Student: The target is a DUF3601 domain-containing protein from Mucilaginibacter.

Target sequence: MSSDEFNKLGYHKKTEAVLTGTFLADRLTDHFYVKLYNLDNFYIEVFFDDRSHLIVKFRAFEHTLFVLPYLEEVKIAV

Starting binder sequence: SELTEILNYALNVLNDIRNPATSPADKRRYKRKLGFAMFVAKRFAKEQPSPMTDKQKSLFSKLDAADAEIKANQ

In silico complex, binder last:
């Protein structure tokens, strides 16, 4: 599956596709808990609302450069 | 370069894993971080237009071996 094909899937099919992928990392932003997956030759971010834990959106990308935010600084207090 | 920065990050994580003062919970967390950093490093090495330098190859090889040893002992 390509990232373009993933983007054309409906919400339920996107959730199913993510579950066939490989969980890589997660991160917490001000408003979202984000899970990063690898599927085939691309990456998928699943954005969860921090409070409700509902999926808000999916973001697919191909370039590994966008994975760098998940290399969390060890010394930063939350 | 991004690859060099990723490899230096992974080296710092490995040093923390090997630090006797690091708690068992932190060691488990850092071992996952090392595995992820090496996954990313492999992808960057494949995607970059230039081959790895000798310094990058040497550091990559050491870190990859350490990561594999850690996984074998889990």
């Amino acid at each position: 599956m390509s990232s373009d094909e993933f983007n054309k899937l409906g919400y339920h099919k996107k959730t199913e596709a993510v579950l066939t992928g490989t969980f890589l990392a997660d991160r917490l932003t001000d408003h979202f808990y984000v899970k990063l997956y690898n599927l085939d030759n691309f990456y998928i971010e699943v954005f969860f609302d921090d409070r409700s834990h509902l999926i808000v959106k999916f973001r697919a990308f191909e370039h590994t450069l966008f994975v760098l935010p998940y290399l969390e600084e060890v010394k930063i207090a939350v | 370069s991004e690859l060099t920065e990723i490899l230096n990050y992974a080296l710092n994580v490995l040093n923390d894993i090997r630090n006797p003062a690091t708690s068992p919970a932190d060691k488990r967390r850092y071992k996952r971080k090392l595995g992820f950093a090496m996954f990313v490093a492999k992808r960057f090495a494949k995607e970059q237009p230039s081959p790895m330098t000798d310094k990058q190859k040497s550091l990559f090889s050491k870190l990859d071996a350490a990561d594999a040893e850690i996984k074998a002992n889990q």

Every structure and outcome here comes from a computed prediction, not a laboratory measurement.

What does the binder edit E47T do?

Tutor: It scores level with the starting design, which remains the parent, the best design so far. An acidic side chain on the binder's second helix becomes short and neutral. Neither design has a reliable placement on the target, so contacts cannot explain the tie.

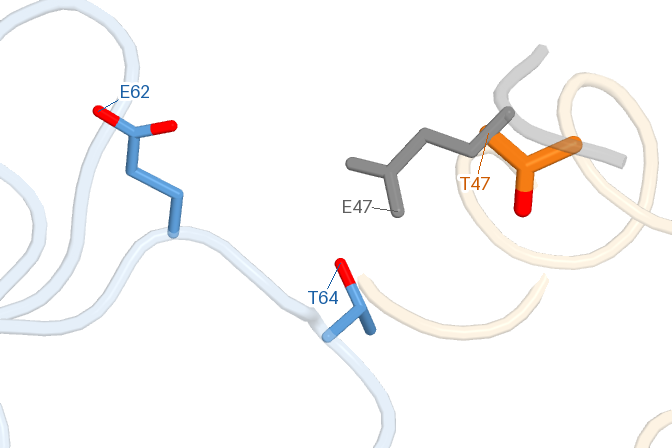
Binder edit E47T, with the old side chain in gray, the new one in orange and target residues E62 and T64 in blue. Here and below, any dashes link polar atoms that lie close in one sampled model; the discussion ignores those that don't recur across predictions.

Student: What about F36W, on the same helix?

Tutor: Predicted affinity falls. Tryptophan is aromatic like phenylalanine, but larger and with a polar ring NH. The position may not accommodate that shape, though this is a guess while the binding mode is uncertain.

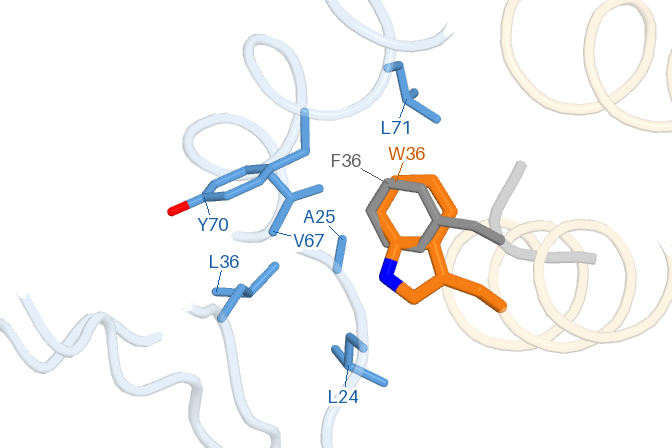
Binder edit F36W with target residues L24, A25, L36, V67, Y70 and L71.

Student: And F39I, one turn along?

Tutor: This variant scores below the parent. A flat ring gives way to a branched side chain with less reach. The model cannot place either with confidence, but the result suggests that hydrophobicity alone is not enough here.

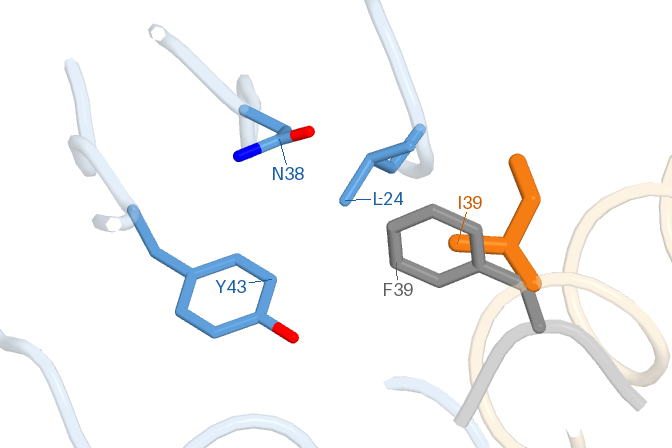
Binder edit F39I with target residues L24, N38 and Y43.

Student: How does K33S fare?

Tutor: Predicted binding is about the same, and the parent stays. The second helix gives up a long, positively charged side chain for a small polar one. With no settled complex, there is no telling whether either reaches the target.

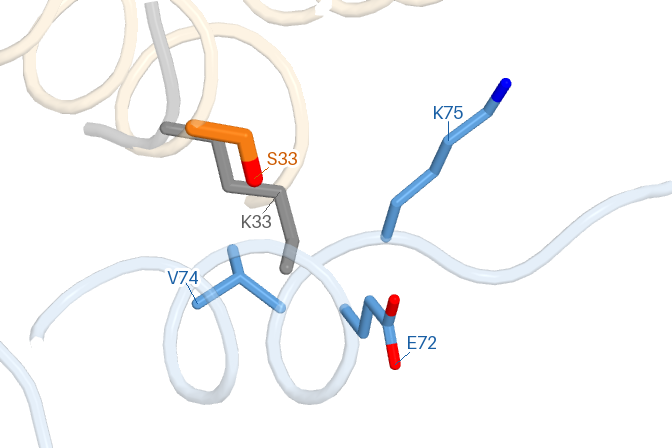
Binder edit K33S with target residues E72, V74 and K75.

Student: What happens with V40G?

Tutor: It is a predicted loss. Glycine removes a hydrophobic side chain and makes the backbone more flexible, which tends to destabilize a helix. Either effect could matter, and the modelled complex is too uncertain to separate them.

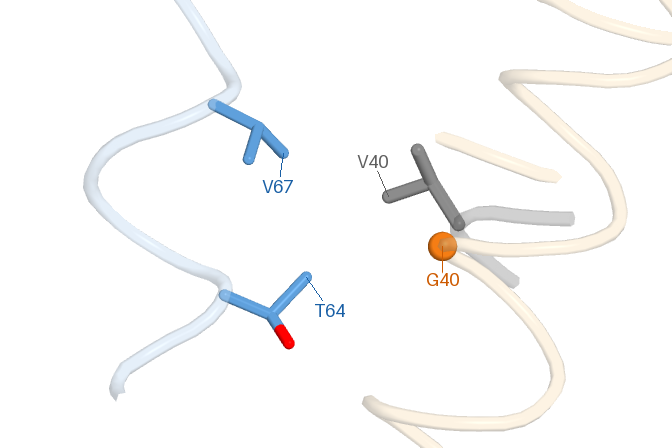
Binder edit V40G with target residues T64 and V67.

Student: What does F39Q give?

Tutor: It is predicted to bind worse than the parent, again without trustworthy contacts. Polar glutamine and hydrophobic isoleucine both fall short of phenylalanine, which suggests that the ring's size or shape matters.

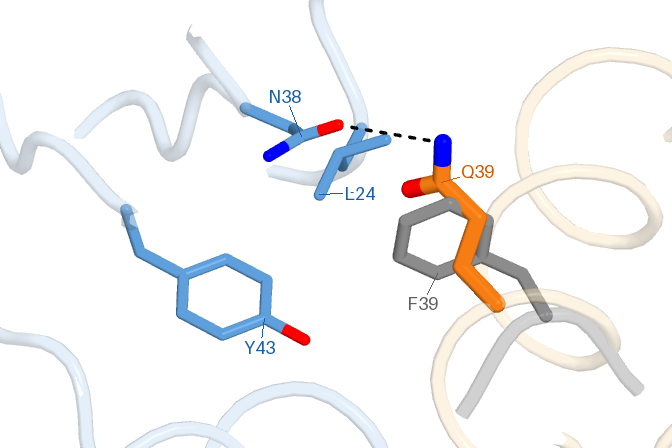
Binder edit F39Q with target residues L24, N38 and Y43.

Student: How about E2T, at the beginning of the first helix?

Tutor: Predicted affinity rises, and this variant becomes the parent. The binder now has a confident placement, in which its T2 just grazes target L68. So light a touch hardly explains the gain. Removing a negative charge near a hydrophobic patch may help, as may a change in how the helix begins.

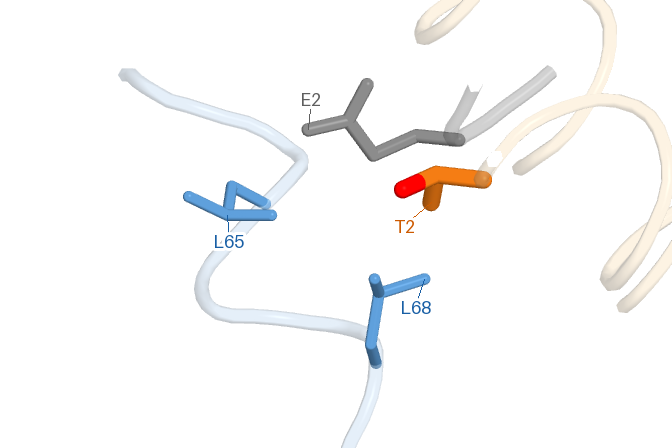
Binder edit E2T with target residues L65 and L68.

Student: With T2 in place, what does Y9I do?

Tutor: It scores about even with the parent and is not kept. On the first helix, binder Y9 rests against target L71 and V74, whereas isoleucine only brushes L71. The contacts thin out at no clear cost, so the ring seems dispensable in this parent.

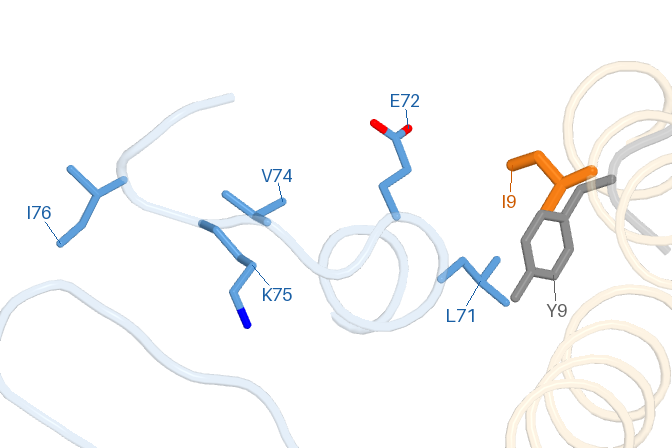
Binder edit Y9I with target residues L71, E72, V74, K75 and I76.

Student: And E47R?

Tutor: That brings a predicted loss. Binder E47 lies against target T64 and hydrogen bonds to both its side chain and its backbone, while arginine scarcely reaches it. A carboxylate can accept bonds from a hydroxyl and a backbone NH, a role that arginine, a donor, cannot fill. Elsewhere, binder K33 gains a salt bridge to target E72 and binder V40 meets target V67, apparently without making up the difference.

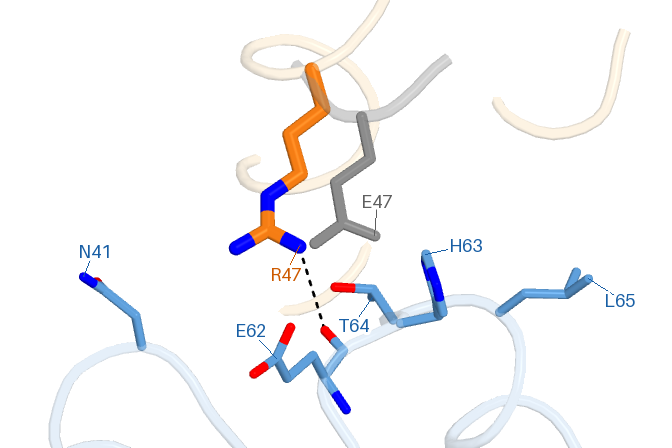
Binder edit E47R with target residues N41, E62, H63, T64 and L65.

Student: What comes of D16A, on the first helix?

Tutor: It scores above the parent and is carried forward with E2T. Binder D16 only skims target K75, while alanine lightly touches target V74 and I76. A methyl group plausibly suits these hydrophobic loop residues better than a charge does, and alanine also favors a helix.

The effect may be partly indirect. Binder Y9 leaves target V74 to lie against target E72 and hydrogen bond to its backbone, and binder K33 forms a salt bridge with that same glutamate.

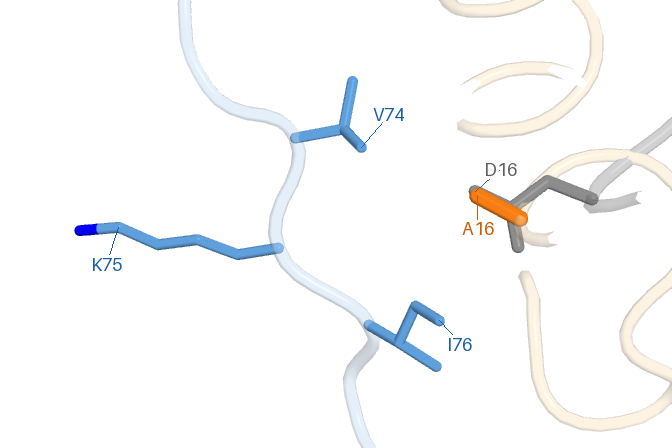
Binder edit D16A with target residues V74, K75 and I76.

Student: What about F44A, on the second helix?

Tutor: The predicted gain is large, and F44A joins E2T and D16A in the parent. Binder F44 presses against target T64 and L65, whereas alanine keeps only the T64 contact. The ring may have been crowding that target helix, with alanine letting the binder seat better.

Shifts elsewhere fit that reading: binder T2 now meets target T64, binder E5 meets target L68, and binder V40 meets target Y43. In exchange, binder I6 leaves target L68, binder V13 leaves target V74, and binder Y9 loses its hydrogen bond to the backbone of target E72.

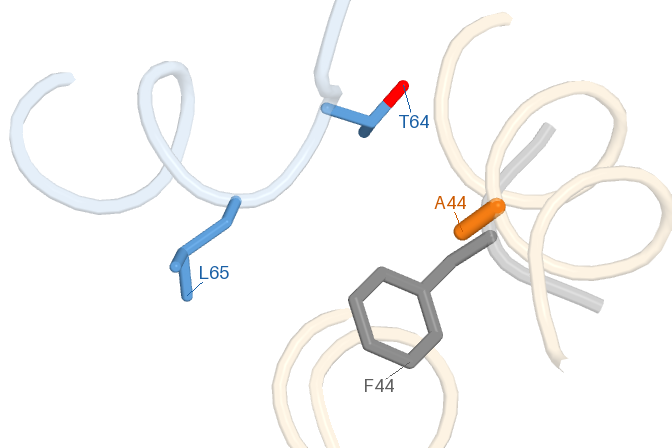
Binder edit F44A with target residues T64 and L65.

Student: How does V40T compare with that parent?

Tutor: Predicted affinity holds steady, so valine stays. Both side chains sit against target Y43 and V67, and the variant adds a contact between binder Y9 and target V74. Threonine has nearly the same branched shape as valine, which probably lets it fill the space despite its hydroxyl.

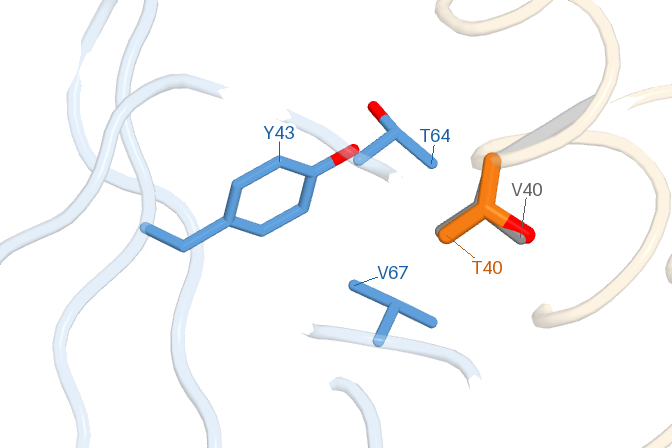
Binder edit V40T with target residues Y43, T64 and V67.

Student: And Y30L, earlier in the second helix?

Tutor: It roughly ties with the parent and is not adopted. Binder Y30 leans on target V74 and hydrogen bonds to the backbone of target K75. Leucine loses that bond and only grazes V74. Binder V13 regains its contact with V74, which might compensate, or the tyrosine may simply contribute little.

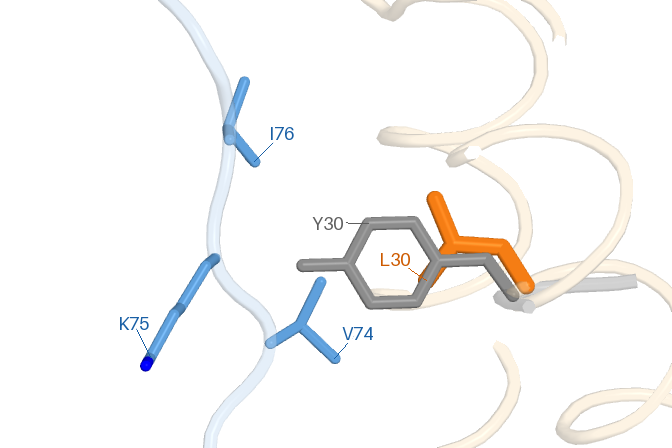
Binder edit Y30L with target residues V74, K75 and I76.

Student: What is the result of E47A?

Tutor: The variant is predicted to bind worse. Alanine makes no lasting contact with the target, so the glutamate's packing and hydrogen bonds at target T64 disappear. Together with E47R, this suggests that those interactions matter. The tie for E47T comes from a parent with no reliable placement, where there may have been no settled bonds to lose.

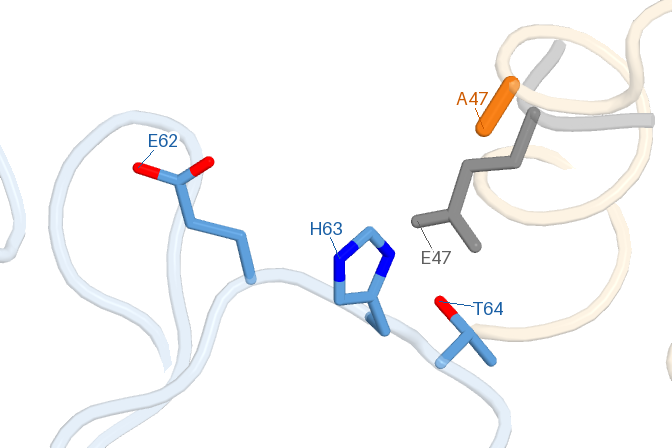
Binder edit E47A with target residues E62, H63 and T64.

Student: How does F39L do?

Tutor: Predicted affinity drops. Binder F39 lies across target L24 and N38, both in strands, while leucine reaches only L24. A broad, flat ring seems to cover this surface in a way leucine cannot, which would also fit the losses with isoleucine and glutamine.

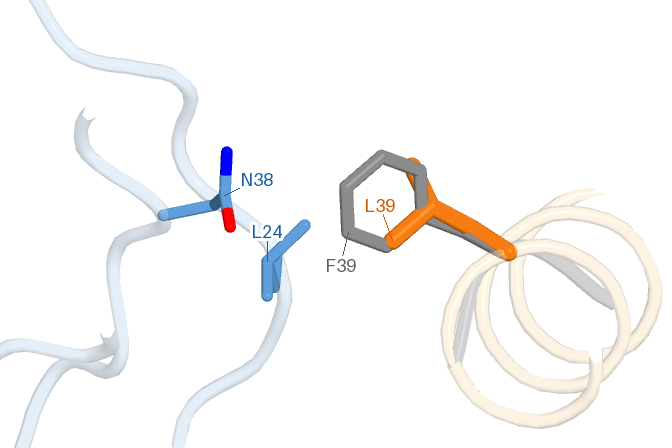
Binder edit F39L with target residues L24 and N38.

Student: What about V40I?

Tutor: There is no clear change in predicted binding, and the parent stands. Isoleucine keeps valine's contacts with target Y43 and V67. Binder I6 also returns to target L68, and binder Y9 bonds to the backbone of target E72 again, with no evident benefit. Valine, threonine and isoleucine all seem to supply enough bulk here, which glycine lacks.

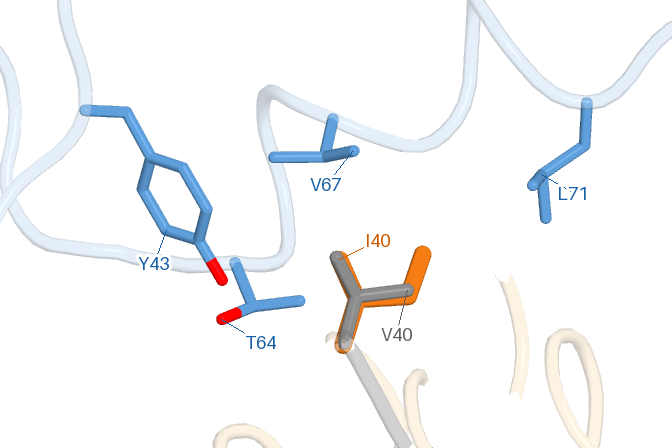
Binder edit V40I with target residues Y43, T64, V67 and L71.

Student: And Y30K?

Tutor: It scores on a par with the parent, which keeps its tyrosine. Lysine holds no stable target contact, giving up both target V74 and the backbone bond to target K75, and binder N19 also loses touch with target I76. The contacts do not explain the tie. Taken with Y30L, it suggests that the tyrosine's interactions add little to predicted affinity.

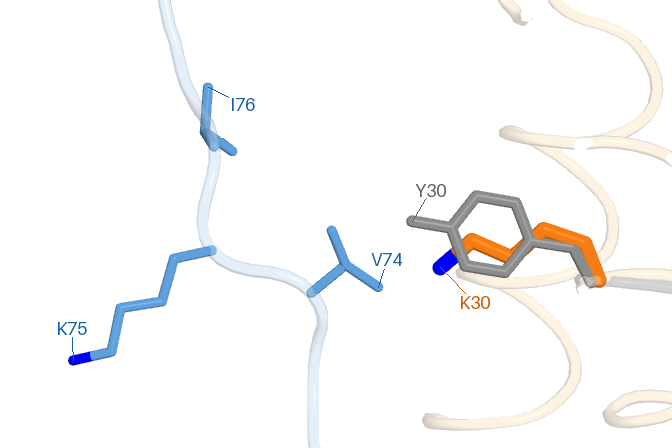
Binder edit Y30K with target residues V74, K75 and I76.

Student: Which variant ranks highest overall?

Tutor: The one carrying E2T, D16A and F44A. It is predicted to bind far better than the starting design, and its interface is modelled with confidence.

Its sequence is: STLTEILNYALNVLNAIRNPATSPADKRRYKRKLGFAMFVAKRAAKEQPSPMTDKQKSLFSKLDAADAEIKANQ

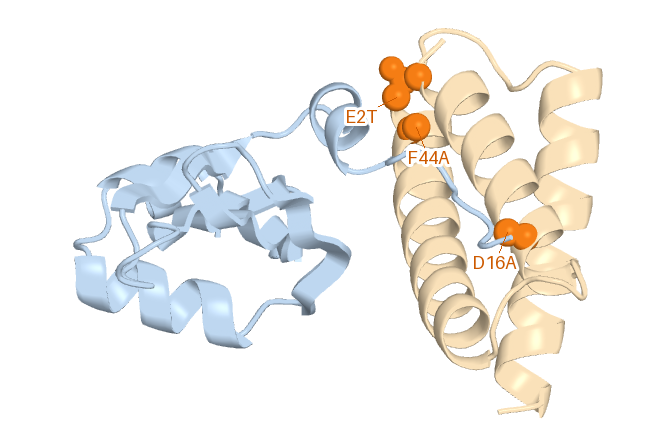
The whole final complex, with the target in pale blue, the binder in pale orange and the side chains that differ from the start as orange spheres.

Student: So what does this target want from a binder?

Tutor: The predictions favor a hydrophobic face on the binder's second helix, set against the target's strands and the helical stretch beside them. Binder F36 sits among target L24, A25, L36, V67, Y70 and L71, and binder F39 covers target L24 and N38. Phenylalanine is preferred to each alternative tried at those positions. Binder position 40, against target Y43 and V67, accepts a branched side chain, whether valine, threonine or isoleucine.

Further along that helix, the predictions favor a small residue at 44 and glutamate at 47, both facing target T64, with the glutamate supplying hydrogen bonds. Binder R43 bonds to target N38 and rests against target N41 and Y43, though no variant tests its importance. On the first helix, small neutral residues are preferred to acidic ones at two places: threonine at 2, near target T64, and alanine at 16, against target I76. Binder positions 9 and 30 tolerate the edits tried despite losing contacts.

The predictions argue against tryptophan at binder position 36, losing the ring at 39, glycine at 40, a bulky phenylalanine at 44, arginine or alanine at 47, and restoring the acidic side chains at 2 and 16.